# Fitting a two-helix minibinder to a DUF218 domain-containing protein

A phenylalanine stands out from a helix near the C-terminus of this target, a DUF218 domain-containing protein from Actinomycetes. With its aromatic and leucine neighbours, it forms a greasy strip that faces the two helices of a 67-residue minibinder.

Target sequence: MTAARAVLYPKVDSPGQVNAVVVVAGAADDRYVYARHLAETGVADRVLVSQPSPSGDKSYSASINAYCANSPVVARDGRRIQIECFEPDVSTTEGEATDATRIARERGYDSLLVVTYWGHVSRVRIYFEQCFDGPVYVTDTPRPLSKSRKDALLHETGGYFKAFLKPAC

Starting binder: DEFTKEELEKVIRFLEKMKELAVKTLEERLKKHSSPGAKRKIKREAARALRAARQFLEFYEELLELL

Structure prediction before any mutation:
């Protein structure tokens, strides 16, 4: 499997249950709705959400703030789902991996499912696996982010190189 | 959403420079660490970076040949 193919056609996981679903920042796409859906259908009782500094996109920041304030979410079966938002020390994928896995270790979690967009799946997996000893699963969203394959390839080309030369952990 | 020849040439040059950087970074890090375990990890990560760079180069060079 070539690195370019891993960006365009990533390995997407569908675990039955994990200790937490983790949402990394990057776009106001379906990742937040999908993470809630996964939790509501029994994949996890907790969603960890990267909440970068509000100095960025105000509309995106406001939507994350609203998402974080709506906790707990009560599933139809009565389970309480905790939405826990954290501000990464560094607003990058490696910073999100470092902080999310620190929280996971503090909570004694054995397994994680990370939600991101299709072009980012493989690099997110690299970073989280660098920092977390248990199983790391990664998925994109059922309706894929509308993003140019060329732009994703170019961005991820640099990102892959950086991920191995300067690992998150 | 198609690559131009100029874009492919730029990313190929970028990757060649990054390969050179990876080798330099490996040499510098090996000098700073004496532990066999740390050196093994450093070599492994550098090998992964170089493999990824070669795989991207192969992909972009094949695209350039089609133009």
């Amino acid at each position: 499997m070539t690195a370019a193919r891993a960006v365009l056609y990533p390995k997407v996981d569908s675990p039955g249950q994990v200790n937490a679903v983790v949402v990394v920042a990057g776009a106001a796409d379906d990742r937040y709705v999908y993470a809630r859906h996964l939790a509501e259908t029994g994949v996890a009782d907790r969603v960890l959400v990267s909440q970068p500094s509000p100095s960025g996109d105000k509309s995106y920041s406001a939507s994350i703030n609203a998402y974080c304030a709506n906790s707990p979410v009560v599933a139809r079966d009565g389970r309480r789902i905790q939405i826990e938002c954290f501000e990464p020390d560094v607003s990058t994928t490696e910073g999100e991996a470092t902080d999310a896995t620190r929280i996971a270790r503090e909570r004694g979690y054995d397994s994680l499912l990370v939600v991101t967009y299709w072009g980012h799946v493989s690099r997110v997996r690299i970073y989280f696996e660098q920092c977390f000893d248990g199983p790391v699963y990664v998925t994109d969203t059922p309706r894929p982010l509308s993003k140019s394959r060329k732009d994703a390839l170019l961005h991820e080309t640099g990102g892959y190189f950086k991920a191995f030369l300067k690992p998150a952990c | 959403d198609e690559f131009t020849k100029e874009e492919l040439e730029k990313v190929i040059r970028f990757l060649e420079k990054m390969k050179e950087l990876a080798v330099k970074t490996l040499e510098e890090r090996l000098k700073k660490h004496s532990s066999p375990g740390a050196k093994r990890k450093i070599k492994r990560e550098a090998a992964r970076a170089l493999r990824a760079a070669r795989q991207f180069l192969e992909f972009y060079e094949e695209l350039l040949e089609l133009l």

All structures and binding effects described here come from computation, not experiment.

The phenylalanine is target Phe161, and the starting binder meets it with Met18, Ala22, Ala49 and Ala53. Further along the strip, binder Phe3, Phe56 and Phe59 add aromatic contacts. Every edit is to the binder, and each variant is built on the running best and compared with it.

## Leu15Val/Ala22Ser

This variant ranks higher than the start and becomes the running best. Both edits lie in helix 1. Leu15 rests on target Thr157, whereas the shorter Val15 meets Phe161. Position 22 trades target Phe161 and Leu165 for Phe164, and binder Leu21 and Thr25 now reach Leu165. The helix seems to settle differently along the strip, though neither edit can take the credit alone.

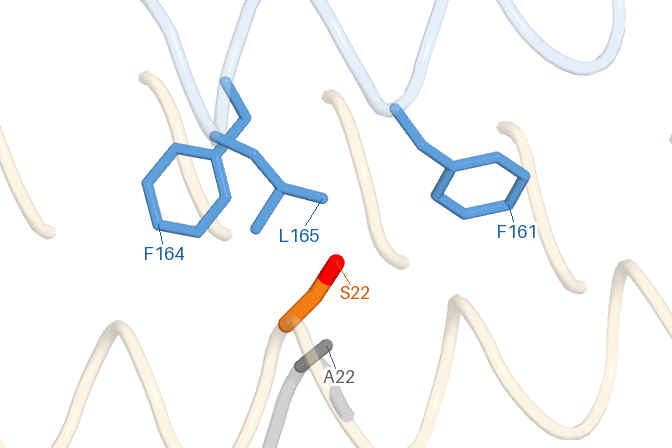
Ala22Ser beside target Phe161, Phe164 and Leu165, with the old side chain gray, the new one orange and target residues blue. In every panel, a dashed line is a polar contact in that particular model; the description keeps to bonds found in a majority of the models.

## Met18Leu/Glu45Arg/Ala52Ile

Predicted affinity decreases sharply, and no reliable pose emerges. In the running best, Met18 touches target Phe161, while Glu45 and Ala52 in helix 2 lie against Phe164 and Tyr160. Isoleucine may crowd a spot that alanine fills, but branching at 18 or charge reversal at 45 could also be responsible.

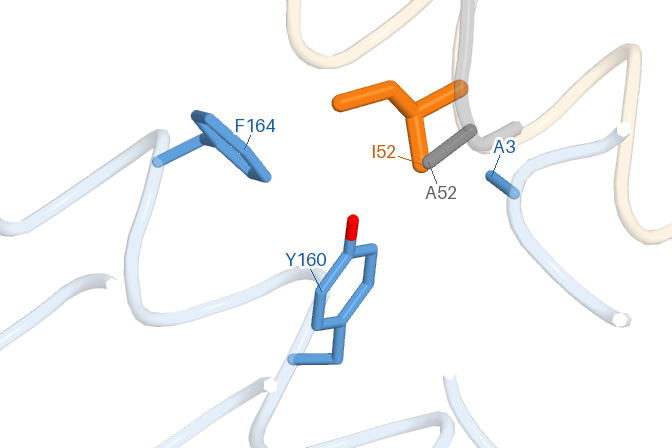
Ala52Ile with target Ala3, Tyr160 and Phe164.

## Glu2Lys/Phe3Tyr/Phe59Ala

The variant ranks far lower, with its placement uncertain. In the binder's opening loop, Glu2 makes a backbone hydrogen bond with target Lys150, and Phe3 covers Lys150, Leu153 and Leu154. Phe59 in helix 2 also touches Leu153, along with Ala4. Adding a hydroxyl to one ring and removing the other probably disrupts this nonpolar cluster.

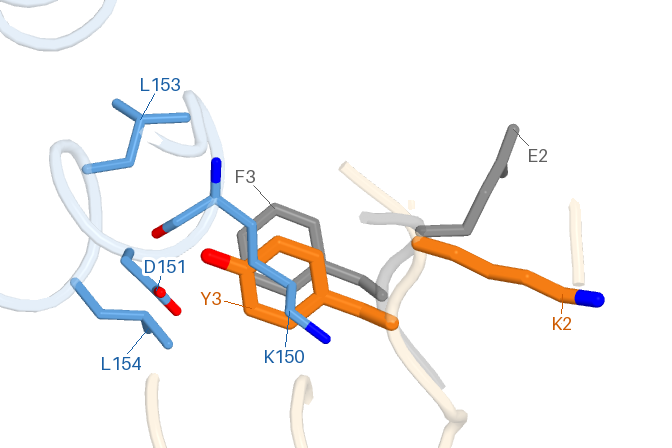
Phe3Tyr and Glu2Lys laid onto the earlier pose, near target Lys150, Leu153 and Leu154.

## Lys32Gln/Arg48Met

This pair ranks lower. Position 32 in helix 1 has no lasting target contact with either side chain, and position 48 in helix 2 touches target Ile126 before and after. The contacts do not explain the loss.

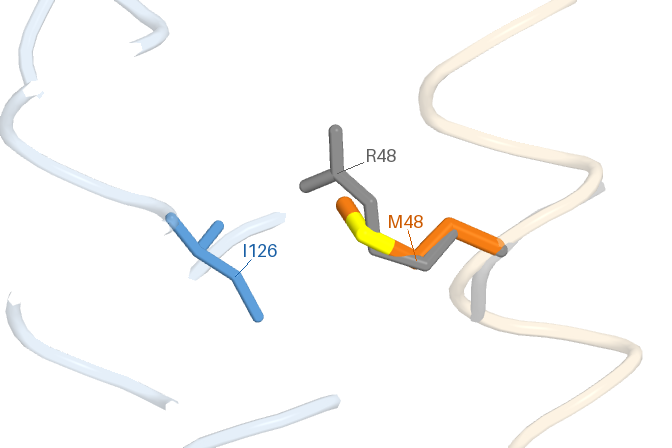
Arg48Met next to target Ile126.

## Leu21Thr/Phe59Tyr

A large drop in predicted affinity follows, and the complex cannot be modelled with confidence. Leu21 in helix 1 normally covers target Leu165, for which threonine offers less nonpolar surface. Tyr59 would bring a hydroxyl toward target Ala4 and Leu153, whose side chains cannot hydrogen-bond.

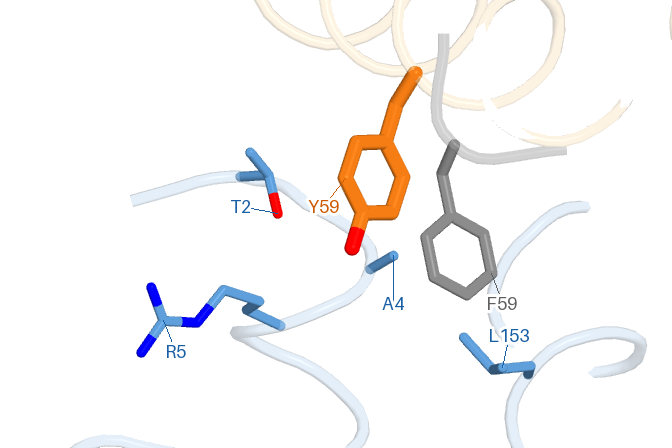
Phe59Tyr laid onto the earlier pose, with target Thr2, Ala4 and Leu153.

## Met18Leu/Lys19Gln/Ala49Ile

These edits rank far lower. Leu18 keeps the contact with target Phe161, and position 19 still only grazes that ring. In helix 2, Ala49 touches just Phe164, while Ile49 also reaches Phe161 and Leu165. However, binder Leu21 and Glu45 lose their contacts, and Lys41 loses its hydrogen bond to the backbone of target Cys169. The added bulk may prop this end of the interface open.

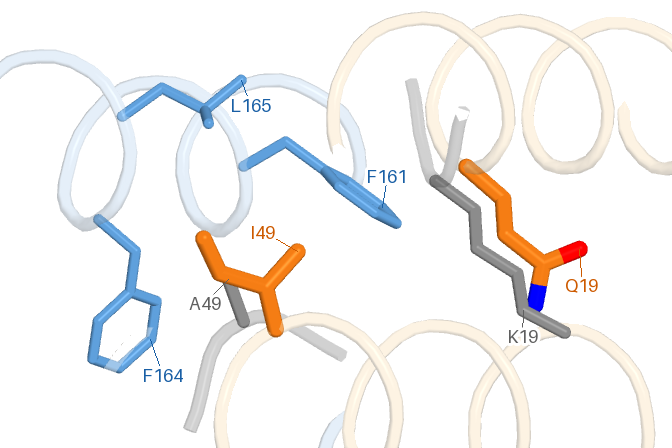
Ala49Ile and Lys19Gln with target Phe161, Phe164 and Leu165.

## Asp1Asn/Glu45Arg

Predicted affinity falls steeply, leaving no dependable pose. Binder Asp1 hydrogen-bonds to target Ser148 and the Lys150 backbone, and Glu45 leans on Phe164. Both edits remove negative charge near target segments that carry basic residues, so poorer charge matching is plausible.

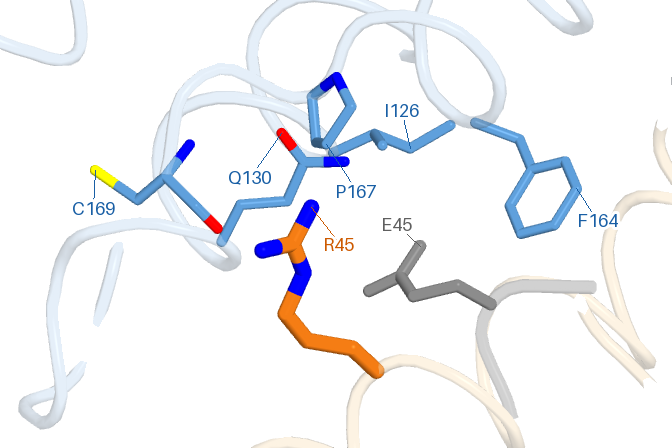
Glu45Arg laid onto the earlier pose, among target Ile126, Phe164, Pro167 and Cys169.

## Ser22Lys/Phe59Tyr

The result ranks far lower and has no well-defined binding mode. Lysine puts a long, charged chain where Ser22 sits against target Phe164. Tyr59 again accompanies a large loss, which casts suspicion on its hydroxyl without isolating it.

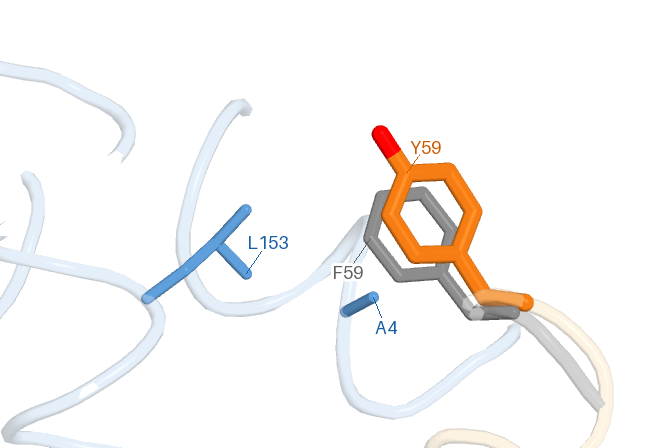
Phe59Tyr laid onto the earlier pose, beside target Ala4 and Leu153.

## Glu2Asp/Ile42Met/Phe56Tyr

Predicted affinity decreases greatly, and the pose is unresolved. Glu2 bonds through backbone, and Ile42 in helix 2 only brushes target Phe164. Phe56, in the same helix, nestles among target Ala3, Ala4, Thr157 and Tyr160. Its enclosed position makes the extra hydroxyl the likeliest cause.

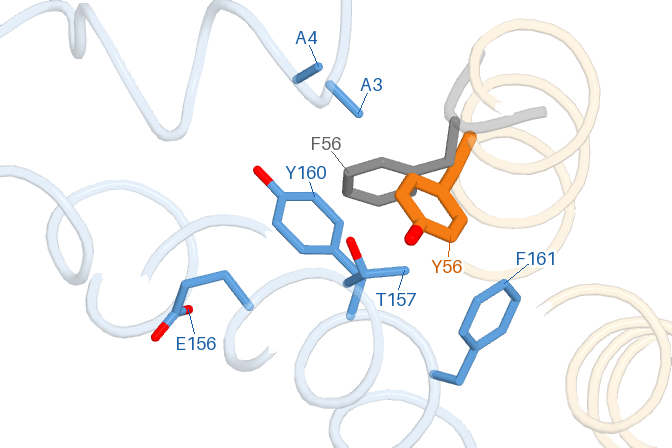
Phe56Tyr laid onto the earlier pose, with target Ala3, Ala4, Thr157 and Tyr160.

## Met18Leu/Arg48Met

This combination ranks lower. Leu18 still touches target Phe161, and position 48 moves from Ile126 to Phe164. Binder Ala49 switches from Phe164 to Leu165, while Glu45 picks up Pro167. Every variant with Leu18 loses ground, hinting that flexible methionine fits the ring better, although other edits are always present.

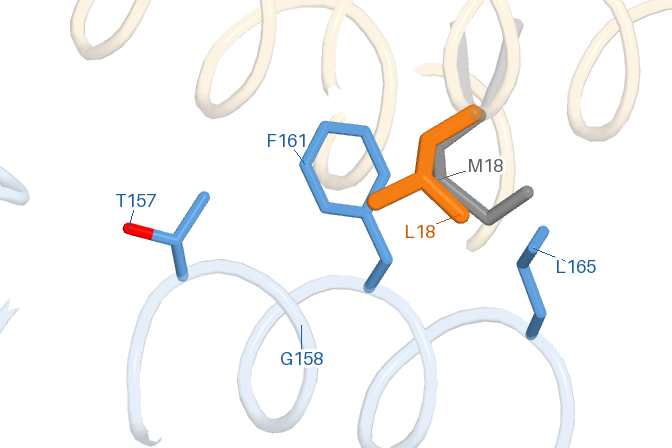
Met18Leu near target Thr157, Gly158, Phe161 and Leu165.

## Glu2Tyr/Phe56Thr

The ranking plunges, and no convincing complex is predicted. Threonine is probably too small to span the space that Phe56 fills between target Ala3 and Tyr160. Tyr2 also removes a negative charge near target Lys150.

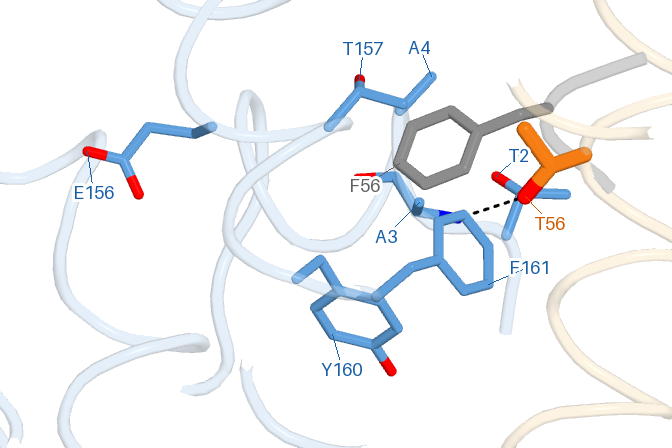
Phe56Thr with target Ala3, Ala4, Thr157 and Tyr160.

## Val11Tyr/Met18Val

Here predicted affinity is far lower, without a trustworthy pose. Val11 in helix 1 fits against target Leu154, where tyrosine may be too large. Valine at 18 may fall short of Phe161, and it also favors helices less than methionine does.

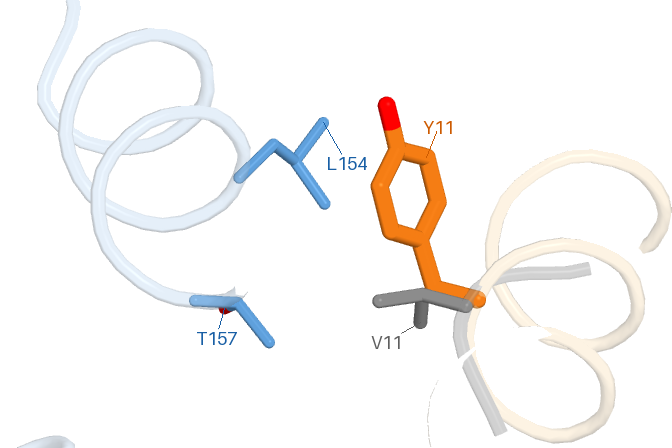
Val11Tyr beside target Leu154 and Thr157.

## Met18Tyr/Phe56Leu

This variant ranks much lower and cannot be docked confidently. Tyr18 brings a rigid ring to methionine's place against target Phe161. Leu56 stays nonpolar but lacks phenylalanine's broad, flat face, so greasiness alone may not be enough there.

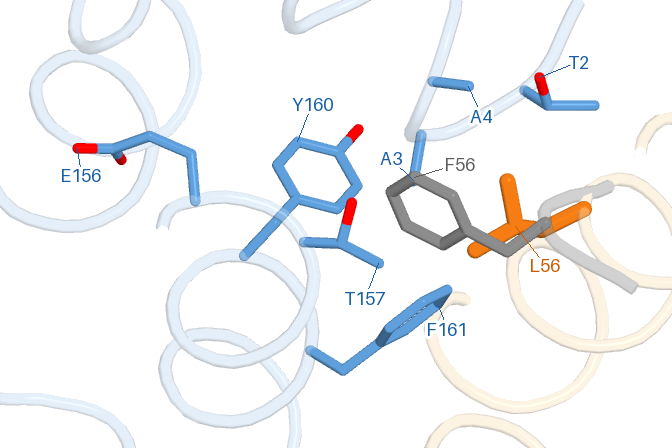
Phe56Leu among target Ala3, Ala4, Thr157 and Tyr160.

## Ser22Asp/Phe59Ile

Predicted affinity drops heavily, and the binder's position is unclear. Asp22 would place a charge against target Phe164, which is costly if water is excluded. Ile59 may not bridge target Ala4 and Leu153 as the ring does.

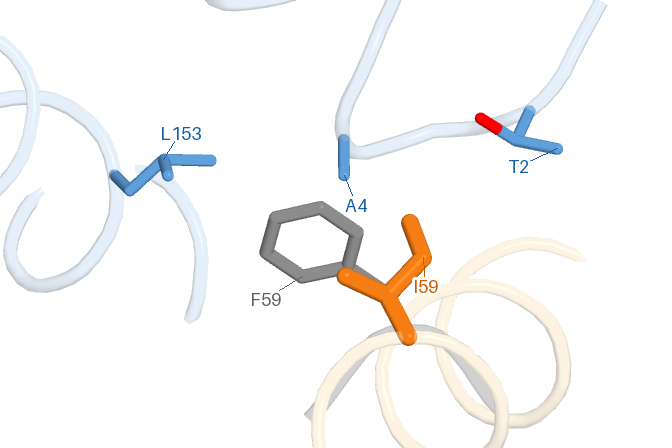
Phe59Ile laid onto the earlier pose, near target Thr2, Ala4 and Leu153.

## Lys19His/Phe56Tyr

The pair ranks far lower. His19 gives up a marginal contact with target Phe161. Tyr56 keeps target Ala3, Ala4 and Thr157 but loses Tyr160. Since both variants with Tyr56 fare badly, the pocket appears poorly suited to a hydroxyl.

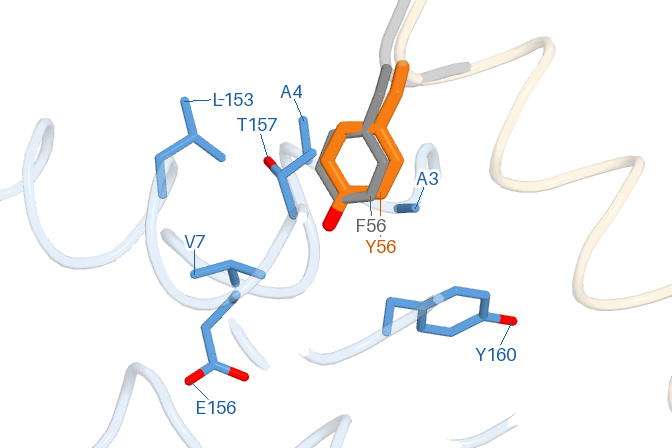
Phe56Tyr with target Ala3, Ala4, Thr157 and Tyr160.

## Ala46Ile/Arg48Met/Gln55Asp

Predicted affinity increases greatly, making this the running best. All three edits are in helix 2. Ala46 touches target Phe164, but Ile46 has no consistent target contact, and Met48 leaves Ile126 for Phe164. Asp55 preserves glutamine's contact with target Thr2 and its hydrogen bond to the Ala3 backbone, and now packs against Ala3 too. Elsewhere, binder Phe59 gains target Leu8, and Ser22 replaces Leu21 on Leu165.

Ala3 begins a target helix, where free backbone NH groups suit a carboxylate, so Asp55 may act as a cap. That is an inference, since no edit is isolated. Met48 also appears in two lower-ranking variants, so it cannot be assumed to help alone.

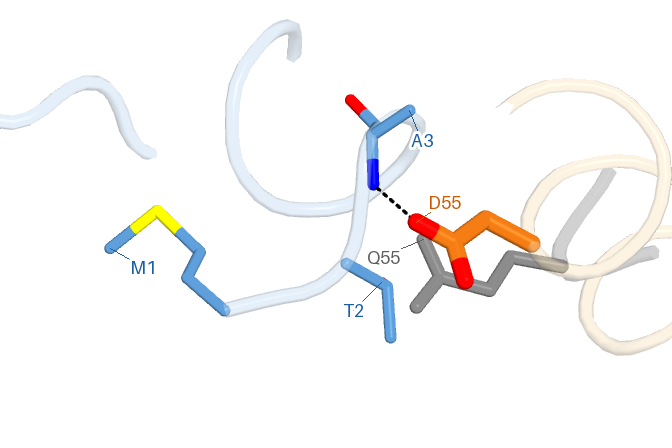
Gln55Asp beside target Met1, Thr2 and Ala3.

## The resulting design

The best design carries Leu15Val/Ala22Ser/Ala46Ile/Arg48Met/Gln55Asp. It ranks far higher than the start, and its interface is predicted with confidence.

Final binder: DEFTKEELEKVIRFVEKMKELSVKTLEERLKKHSSPGAKRKIKREIAMALRAARDFLEFYEELLELL

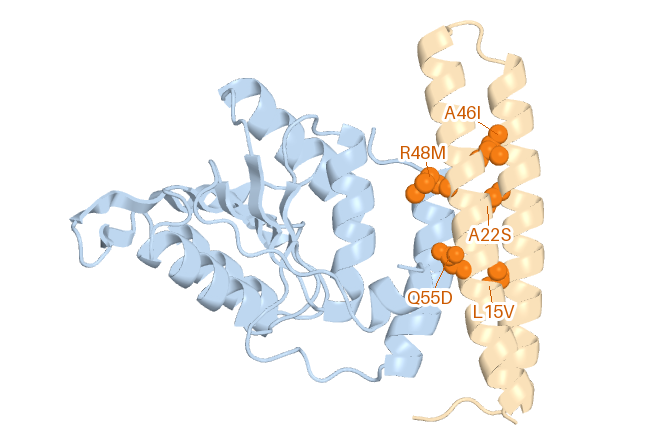
The whole final complex, with the target pale blue, the binder pale orange and side chains that differ from the start as orange spheres.

## What this target wants

The predictions favor phenylalanine at binder positions 3, 56 and 59. Phe3 covers target Leu153 and Leu154, Phe56 fills the pocket by Thr157 and Tyr160, and Phe59 joins Ala4, Leu8 and Leu153. Binder Tyr60 adds a hydrogen bond to Thr157.

Along the strip, they favor modest side chains: binder Val11 on target Leu154, Val15, Met18 and Ala53 on Phe161, Ser22 and Thr25 on Leu165, Ala52 on Tyr160, and Ala49 on Phe164, joined by Met48 in the best combination.

Polar contacts secure the edges in the model. Binder Asp1 bonds to target Ser148 and Glu7 pairs with Lys150, while Asp55, Arg29 and Lys41 bond to the backbones of Ala3, Leu165 and Cys169, respectively.

The predictions argue against hydroxyls or smaller replacements at the three phenylalanines, bulk at 11, 49 or 52, charge at 22, arginine at 45 and replacing Met18. Because every variant combines edits, these warnings are firmest at 18, 56 and 59, where several different replacements all accompany losses.